# Editing a minibinder against ribosomal protein uL29c

The target is the large ribosomal subunit protein uL29c from Eustigmatophyceae, or possibly one domain of it: MSLPKYKDLKNYELAEIETQLVKAKKELLFLRIQKANFSRFSPHLMTHTRHQISQLLTRKRSLQTSSIRAK

The starting design is an 89-residue minibinder: MSLRERLERRAERGVLRLRRKYLPRFRRELPAYLRLSPDDQEAYFEALVEETYQRFLKIAARFPISDRTERAFEAIADAIAAEIRRAKQ

Predicted starting complex, target first:
């Protein structure tokens, strides 16, 4: 069995990044509400989630830039 | 006004309709919400975030989303948080 083409692997990875971005953004919305709702709120979790979104966006841009250079 | 700007305004109006739907509904449910156990309170917001985010995604699938519109959507959560803080004082 041959390995998938690079284009197919990149498209799969971009789709997975979008899935993870949706999950992280939903978590951030929940944490914004939780900040008011509970006696104990973890600023660490909110900071972590913001970093996760930033990392996912950076990885997305890198994959898209790699496609442009492959022309 | 460009076509893109017209479509972005349609998305913004859609998010404002979400705000007009969900914030008054939460205000009505707030007394009952405050009587829920902590676990049921978390389940309530997990479901609310899922429902509202799915509606936002349907708007985003049809129309381009500006930064202003995304911030307006996030502001719904901030408004809900403010209602809770006010009620706990």
């Amino acid at each position: 069995m041959s390995l998938p083409k690079y284009k197919d692997l990149k498209n799969y990875e971009l789709a997975e990044i979008e899935t993870q971005l949706v999950k992280a953004k939903k978590e951030l919305l929940f944490l914004r509400i939780q900040k008011a709702n509970f006696s104990r709120f973890s600023p660490h979790l909110m900071t972590h989630t913001r970093h996760q979104i930033s990392q996912l966006l950076t990885r997305k841009r890198s994959l898209q830039t790699s496609s442009i250079r492959a022309k | 006004m460009s076509l893109r700007e017209r479509l972005e305004r349609r998305a913004e109006r859609g998010v404002l309709r979400l705000r007009r739907k969900y914030l008054p509904r939460f205000r009505r449910e707030l007394p009952a919400y405050l009587r829920l156990s902590p676990d049921d309170q978390e389940a309530y917001f997990e479901a609310l975030v899922e429902e509202t985010y799915q509606r936002f995604l349907k708007i985003a699938a049809r129309f381009p989303i500006s930064d202003r519109t995304e911030r307006a959507f996030e502001a719904i959560a901030d408004a809900i948080a403010a209602e809770i803080r006010r009620a706990k004082q």

The site is a mostly helical stretch of the target. Its middle is hydrophobic, formed by Leu29, Phe30 and Ile33, with Arg32 alongside. Val22, Lys25 and Lys26 lie toward one end, and Ala36 and Asn37 toward the other. The binder meets this surface mainly with its second and third helices.

All structures and effects on binding described here come from computation, not from measurement. Each candidate edits the binder and is compared with the incumbent, the best design so far.

## 1. What does Glu70→Ala do?

Predicted affinity falls sharply. In the starting design, Glu70 on helix 3 forms a salt bridge with target Lys25. Alanine has neither the charge nor the reach to replace it, and the candidate cannot be placed reliably on the target. The charge pair probably anchors this end of the interface, and Glu70 stays.

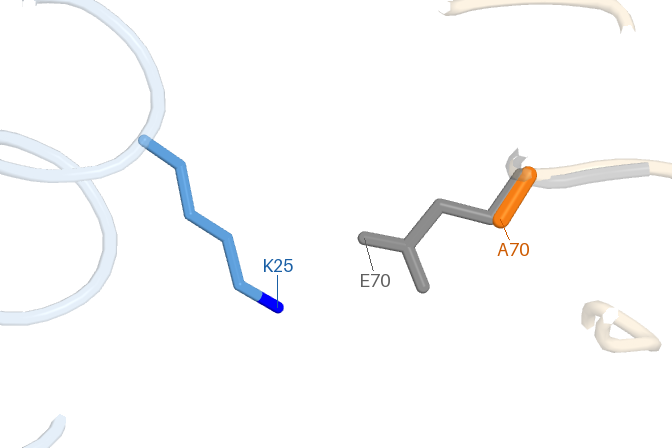
Glu70→Ala laid onto the earlier pose, with the old side chain in gray, the new one in orange and target Lys25 in blue. These views use one predicted model apiece and draw its polar contacts as dashes; a bond that most other predictions lack is treated as absent in the text.

## 2. How does Ala81→Lys fare?

This candidate is a far poorer predicted binder and is dropped. Ala81, on helix 3, only grazes target Arg32, Ile33 and Ala36. With lysine there, no dependable binding arrangement emerges. A long side chain may crowd the space, and its positive charge would sit near that of Arg32.

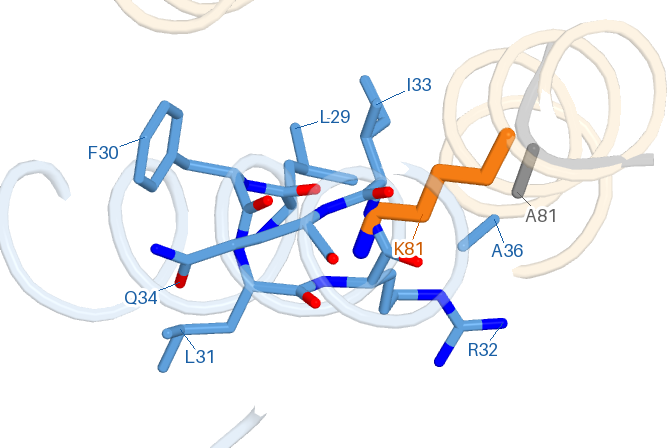
Ala81→Lys laid onto the earlier pose, among target residues including Arg32, Ile33 and Ala36.

## 3. What comes of Glu50→Gln?

The modelled interface deteriorates, so Glu50 is retained. On helix 2, its salt bridge with target Lys26 becomes a hydrogen bond. Glutamine has nearly the same shape but no charge, which suggests that the electrostatic attraction matters. A new contact between binder Ile80 and target Ile33 does not make up the difference.

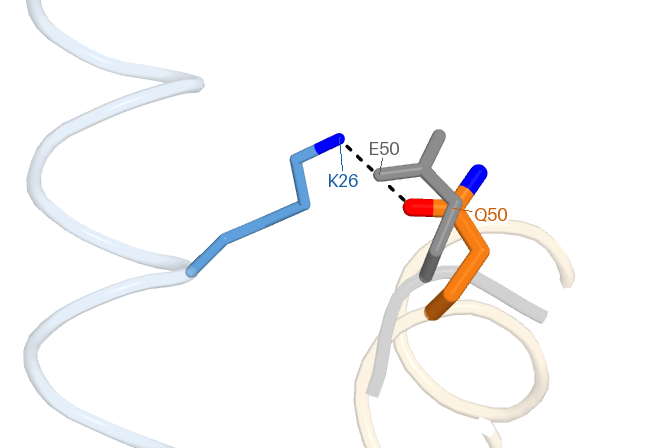
Glu50→Gln beside target Lys26.

## 4. What happens with Ala77→Phe?

Predicted affinity rises, and this candidate becomes the incumbent. Ala77 on helix 3 rests against target Ile33, whereas phenylalanine reaches Leu29 as well. Binder Ile80 also settles against Ile33. The ring plausibly covers hydrophobic surface that a methyl group leaves open.

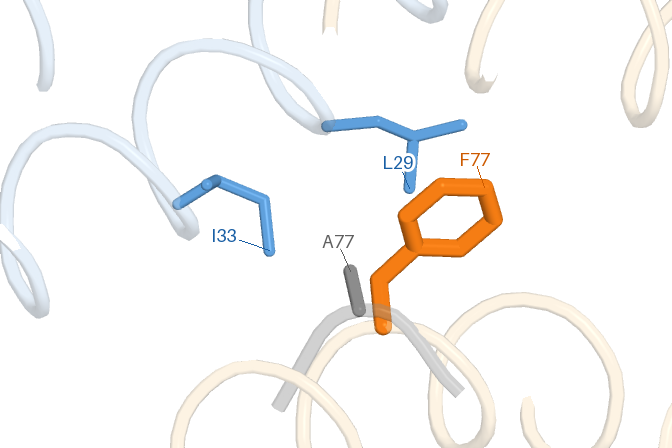
Ala77→Phe with target Leu29 and Ile33.

## 5. How does Gln89→Arg compare?

The two designs are about level by the score, so the incumbent stands. Position 89 is the binder's last residue, in a loop, and neither side chain holds a lasting contact with the target. Binder Ile84 loses touch with target Ala36, at no evident cost.

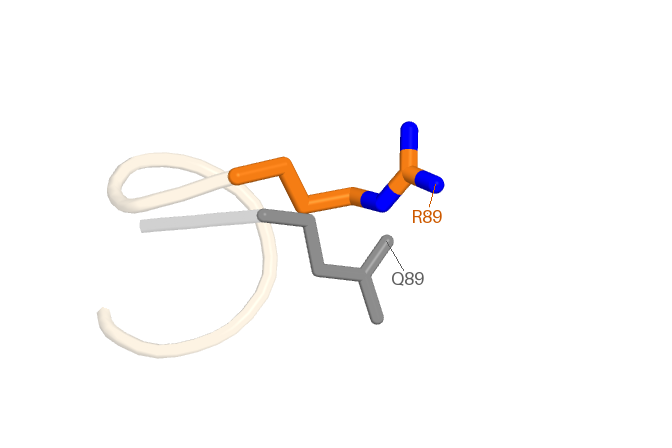
Gln89→Arg, with no target residue near enough to draw.

## 6. What do Glu42→Trp + Val49→Trp do together?

The candidate is predicted to bind far worse, and neither edit is kept. Both sit on helix 2. In the incumbent, Glu42 lies against target Phe30 and Arg40, forming a salt bridge with the latter, while Val49 nestles against target Lys26 and Leu29. With the tryptophans, the binder's placement becomes uncertain. Excess bulk or the missing charge could be responsible, and the paired edits cannot be judged separately.

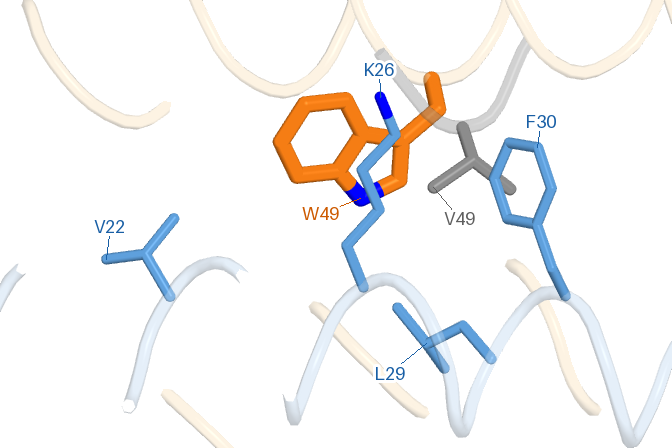
Val49→Trp with target Val22, Lys26, Leu29 and Phe30.

## 7. What about Val49→Met?

It is far inferior by the score, and valine stays. Where Val49 fits against target Lys26 and Leu29, methionine yields no trustworthy model of the complex. Both residues are hydrophobic, so shape is the likelier issue: this spot seems to suit a short, branched side chain.

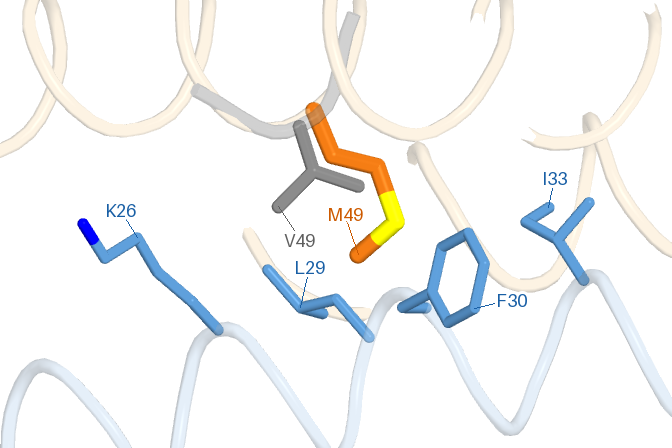
Val49→Met laid onto the earlier pose, with target Lys26, Leu29, Phe30 and Ile33.

## 8. What does Ala81→Gln do?

Predicted affinity falls, and the edit is discarded. Glutamine makes fuller contact with target Ile33 than alanine does, but binder Ile80 loses its own contact with that residue. Target Arg40 also loses its salbridge partner, binder Asp39, and its packing with binder Glu42. Together with the lysine result, this suggests that position 81 has little room to spare.

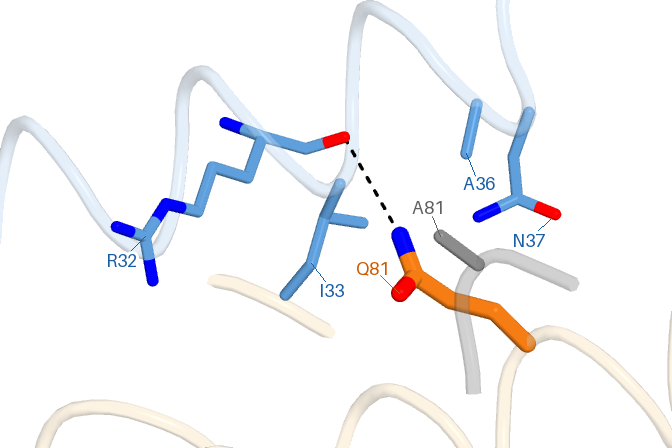
Ala81→Gln with target Arg32, Ile33, Ala36 and Asn37.

## 9. How does Glu46→Arg fare?

This is a better predicted binder, and Arg46 joins Phe77 in the incumbent. Glu46 on helix 2 leans on target Phe30. Arginine preserves that contact and adds a salt bridge to target Glu27, so the charge reversal likely helps by giving that acid a positive partner. Nearby, binder Val49 picks up contact with Phe30, while binder Glu42 stops packing against target Arg40.

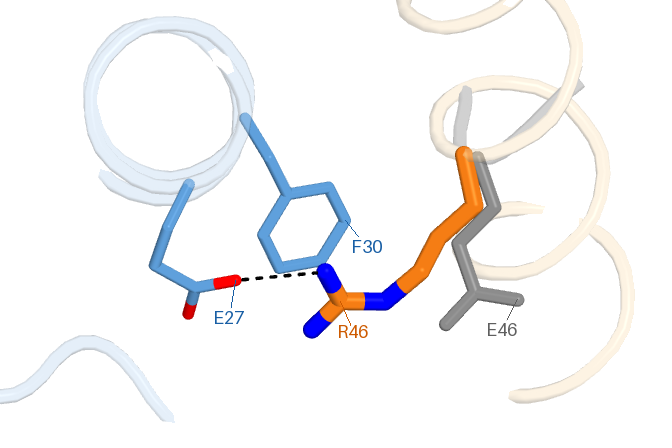
Glu46→Arg with target Glu27 and Phe30.

## 10. What comes of Phe45→Leu?

Predicted binding is essentially unchanged, and the incumbent keeps Phe45. From helix 2, either side chain rests against target Phe30 and Ile33. In this setting, hydrophobic contact appears to be enough without an aromatic ring.

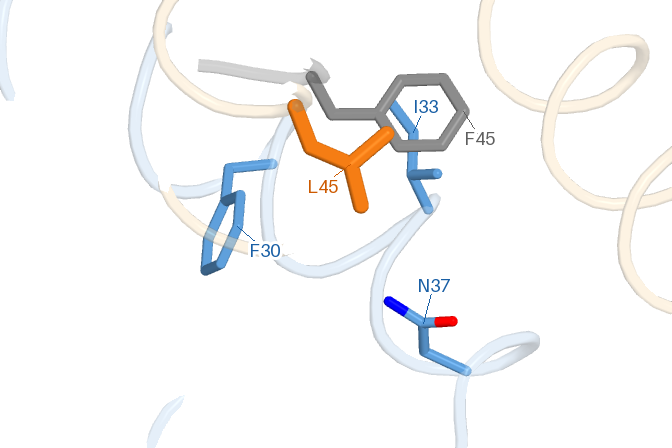
Phe45→Leu with target Phe30, Ile33 and Asn37.

## 11. What happens with Arg10→Glu + Phe45→Leu?

The modelled interface is about as good as before, and neither edit is adopted. Position 10 on helix 1 has no consistent target contact with either charge, and Leu45 again covers target Phe30 and Ile33. A hydrogen bond from binder Lys88 to the backbone of target Asn37 disappears without a clear penalty.

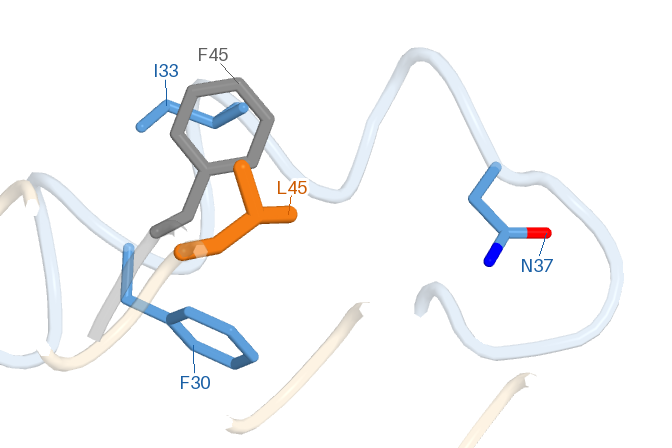
The Phe45→Leu edit of this pair, beside target Phe30, Ile33 and Asn37.

## 12. How does Arg46→Val + Phe77→Tyr compare?

Predicted affinity falls steeply, leaving the incumbent in place. Val46 still touches target Phe30 but cannot form the salt bridge with target Glu27. Tyr77 meets target Leu29 and Ile33 as phenylalanine does, though it brings a polar hydroxyl to a hydrophobic patch. Either edit, or both, could account for the drop.

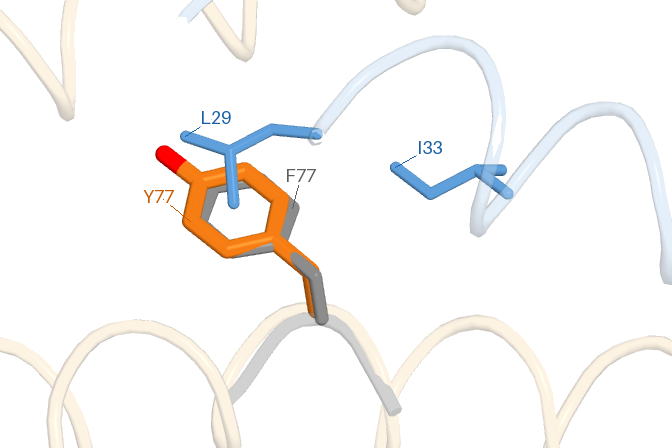
Phe77→Tyr with target Leu29 and Ile33.

## 13. What does Phe56→Tyr do?

The candidate roughly ties with the incumbent by the score and is not carried forward. Although position 56 is on helix 2, neither ring engages the target steadily, which probably explains why the added hydroxyl matters so little.

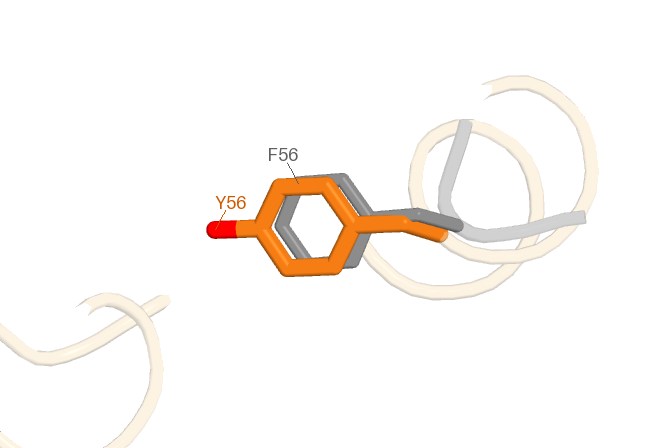
Phe56→Tyr, with no target residue close enough to show.

## 14. What about Val49→Arg?

This is a much poorer predicted binder, so Val49 remains. The valine now sits among target Lys26, Leu29 and Phe30, and with arginine the binder finds no convincing position. Repulsion from Lys26 may contribute, but what arginine shares with methionine and tryptophan is size, making crowding the more general inference.

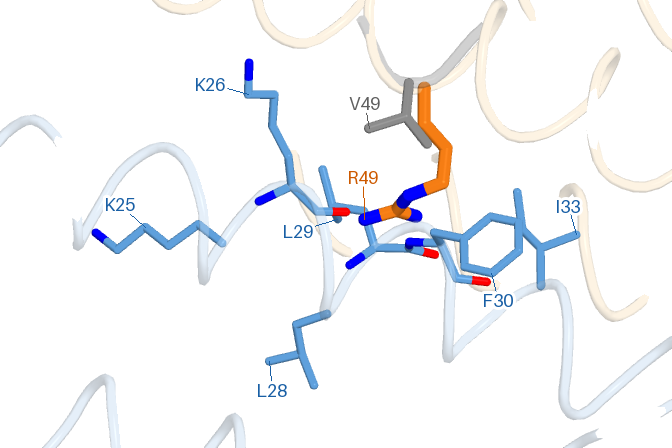
Val49→Arg laid onto the earlier pose, among target residues including Lys26, Leu29 and Phe30.

## 15. What comes of Arg46→Met?

The modelled interface deteriorates greatly, and Arg46 is kept. Methionine lies against target Phe30 and Ile33, but the bridge to Glu27 is gone and the binder shifts. Its Glu42 and Phe45 leave target Phe30 for Phe38, its Val49 reaches Ile33, and its Tyr33 loses a hydrogen bond to target Asn37. The arginine's salt bridge may therefore help hold helix 2 in register, a reading that also fits the candidate carrying Val46.

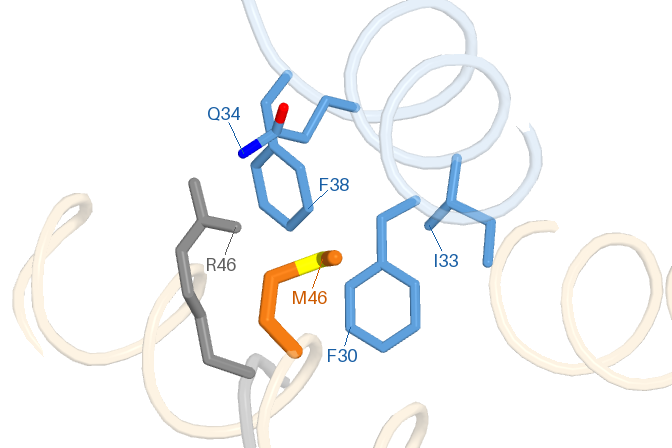
Arg46→Met with the old binder laid onto the new pose, showing target Phe30, Ile33, Gln34 and Phe38.

## 16. How does Phe77→Met fare?

It is predicted to bind worse and is set aside. Methionine still reaches target Leu29 and Ile33, but farther along helix 3, binder Arg85 parts from target Ala36 and binder Lys88 loses its hydrogen bond to the Asn37 backbone. A broad, rigid ring may seat this helix better than a flexible chain does.

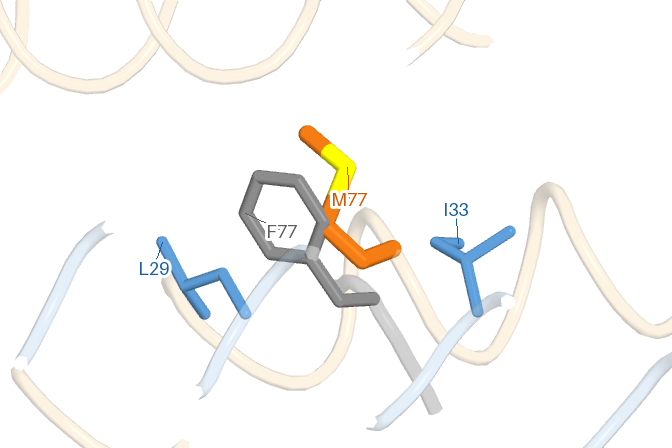
Phe77→Met with target Leu29 and Ile33.

## 17. What do Tyr33→Ala + Glu42→Lys do together?

The modelled interface improves, and both edits enter the incumbent. On helix 1, Ala33 gives up the tyrosine's hydrogen bond to target Asn37. On helix 2, Lys42 loses the glutamate's salt bridge with target Arg40, keeps contact with Phe30, and extends to Gln34 and Phe38.

The neighbours adjust too. Binder Pro38 meets target Phe38, while target Asn37 gains a hydrogen bond from binder Gln41 and packing from binder Lys88. Binder Asp39 lets go of Arg40, and binder Glu74 of target Leu29. A closer fit around Asn37 and Phe38 seems to outweigh the losses, though neither edit can be credited alone.

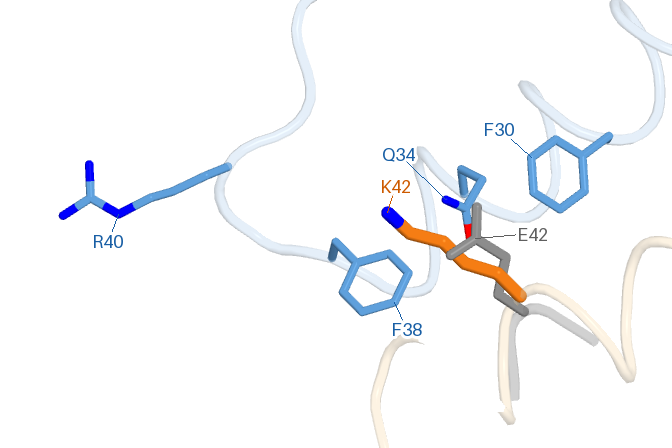
Glu42→Lys with target Phe30, Gln34, Phe38 and Arg40.

## 18. What happens with Leu23→Ile + Phe45→Leu?

The pair is far inferior by the score and is not kept. Position 23 on helix 1 has no stable target contact before or after. Leu45 keeps target Phe30 and Ile33 and adds Phe38. Binder Gln41 trades its hydrogen bond with target Asn37 for contact with Phe38, while binder Pro38 leaves Phe38 and binder Ile84 leaves target Ala36.

These contacts do not settle the cause. Leu45 is neutral in earlier candidates but may suit the rearranged interface less well, or the β-branched Ile23 may disturb the binder's own fold.

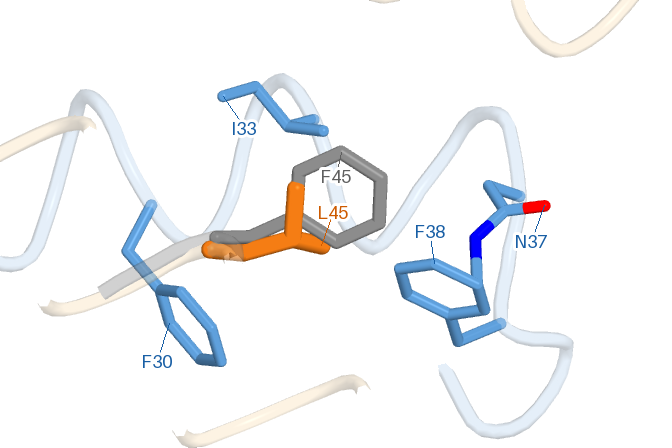
Phe45→Leu with target Phe30, Ile33, Asn37 and Phe38.

## What this target wants from a binder

The best design overall is candidate 17, which carries Tyr33→Ala + Glu42→Lys + Glu46→Arg + Ala77→Phe and is predicted to bind far better than the start, with a confidently modelled interface.

Its sequence is: MSLRERLERRAERGVLRLRRKYLPRFRRELPAALRLSPDDQKAYFRALVEETYQRFLKIAARFPISDRTERAFEAIFDAIAAEIRRAKQ

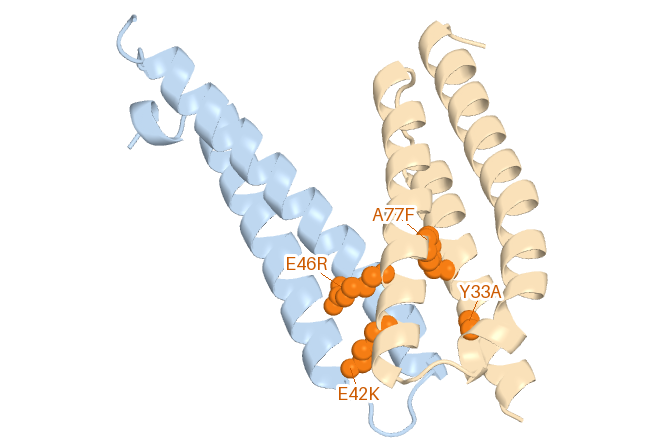
The final complex, with the target in pale blue, the binder in pale orange and side chains that differ from the start as orange spheres.

The predictions favor a closely fitted hydrophobic centre over target Leu29, Phe30 and Ile33. In the binder, that means phenylalanine rather than alanine or methionine at 77, compact valine at 49 and small alanine at 81. Phenylalanine is the safer choice at 45. Binder Tyr53 and Phe73 also lie against Leu29, although no candidate tests them.

Around that centre, they favor complementary charges: binder Glu70 for target Lys25, Glu50 for Lys26, and Arg46 for Glu27. The untested binder Glu74 and Asp78 pair with target Arg32 in the same way. Near target Asn37 and Phe38, the preferred arrangement comes with binder Lys42 and Ala33 together.

The edits to avoid, by these predictions, are those that neutralize positions 46, 50 or 70 or enlarge positions 49 or 81. Edits away from the interface offer no computed gain here, and a substitution tolerated in one design needs checking again once its neighbours change.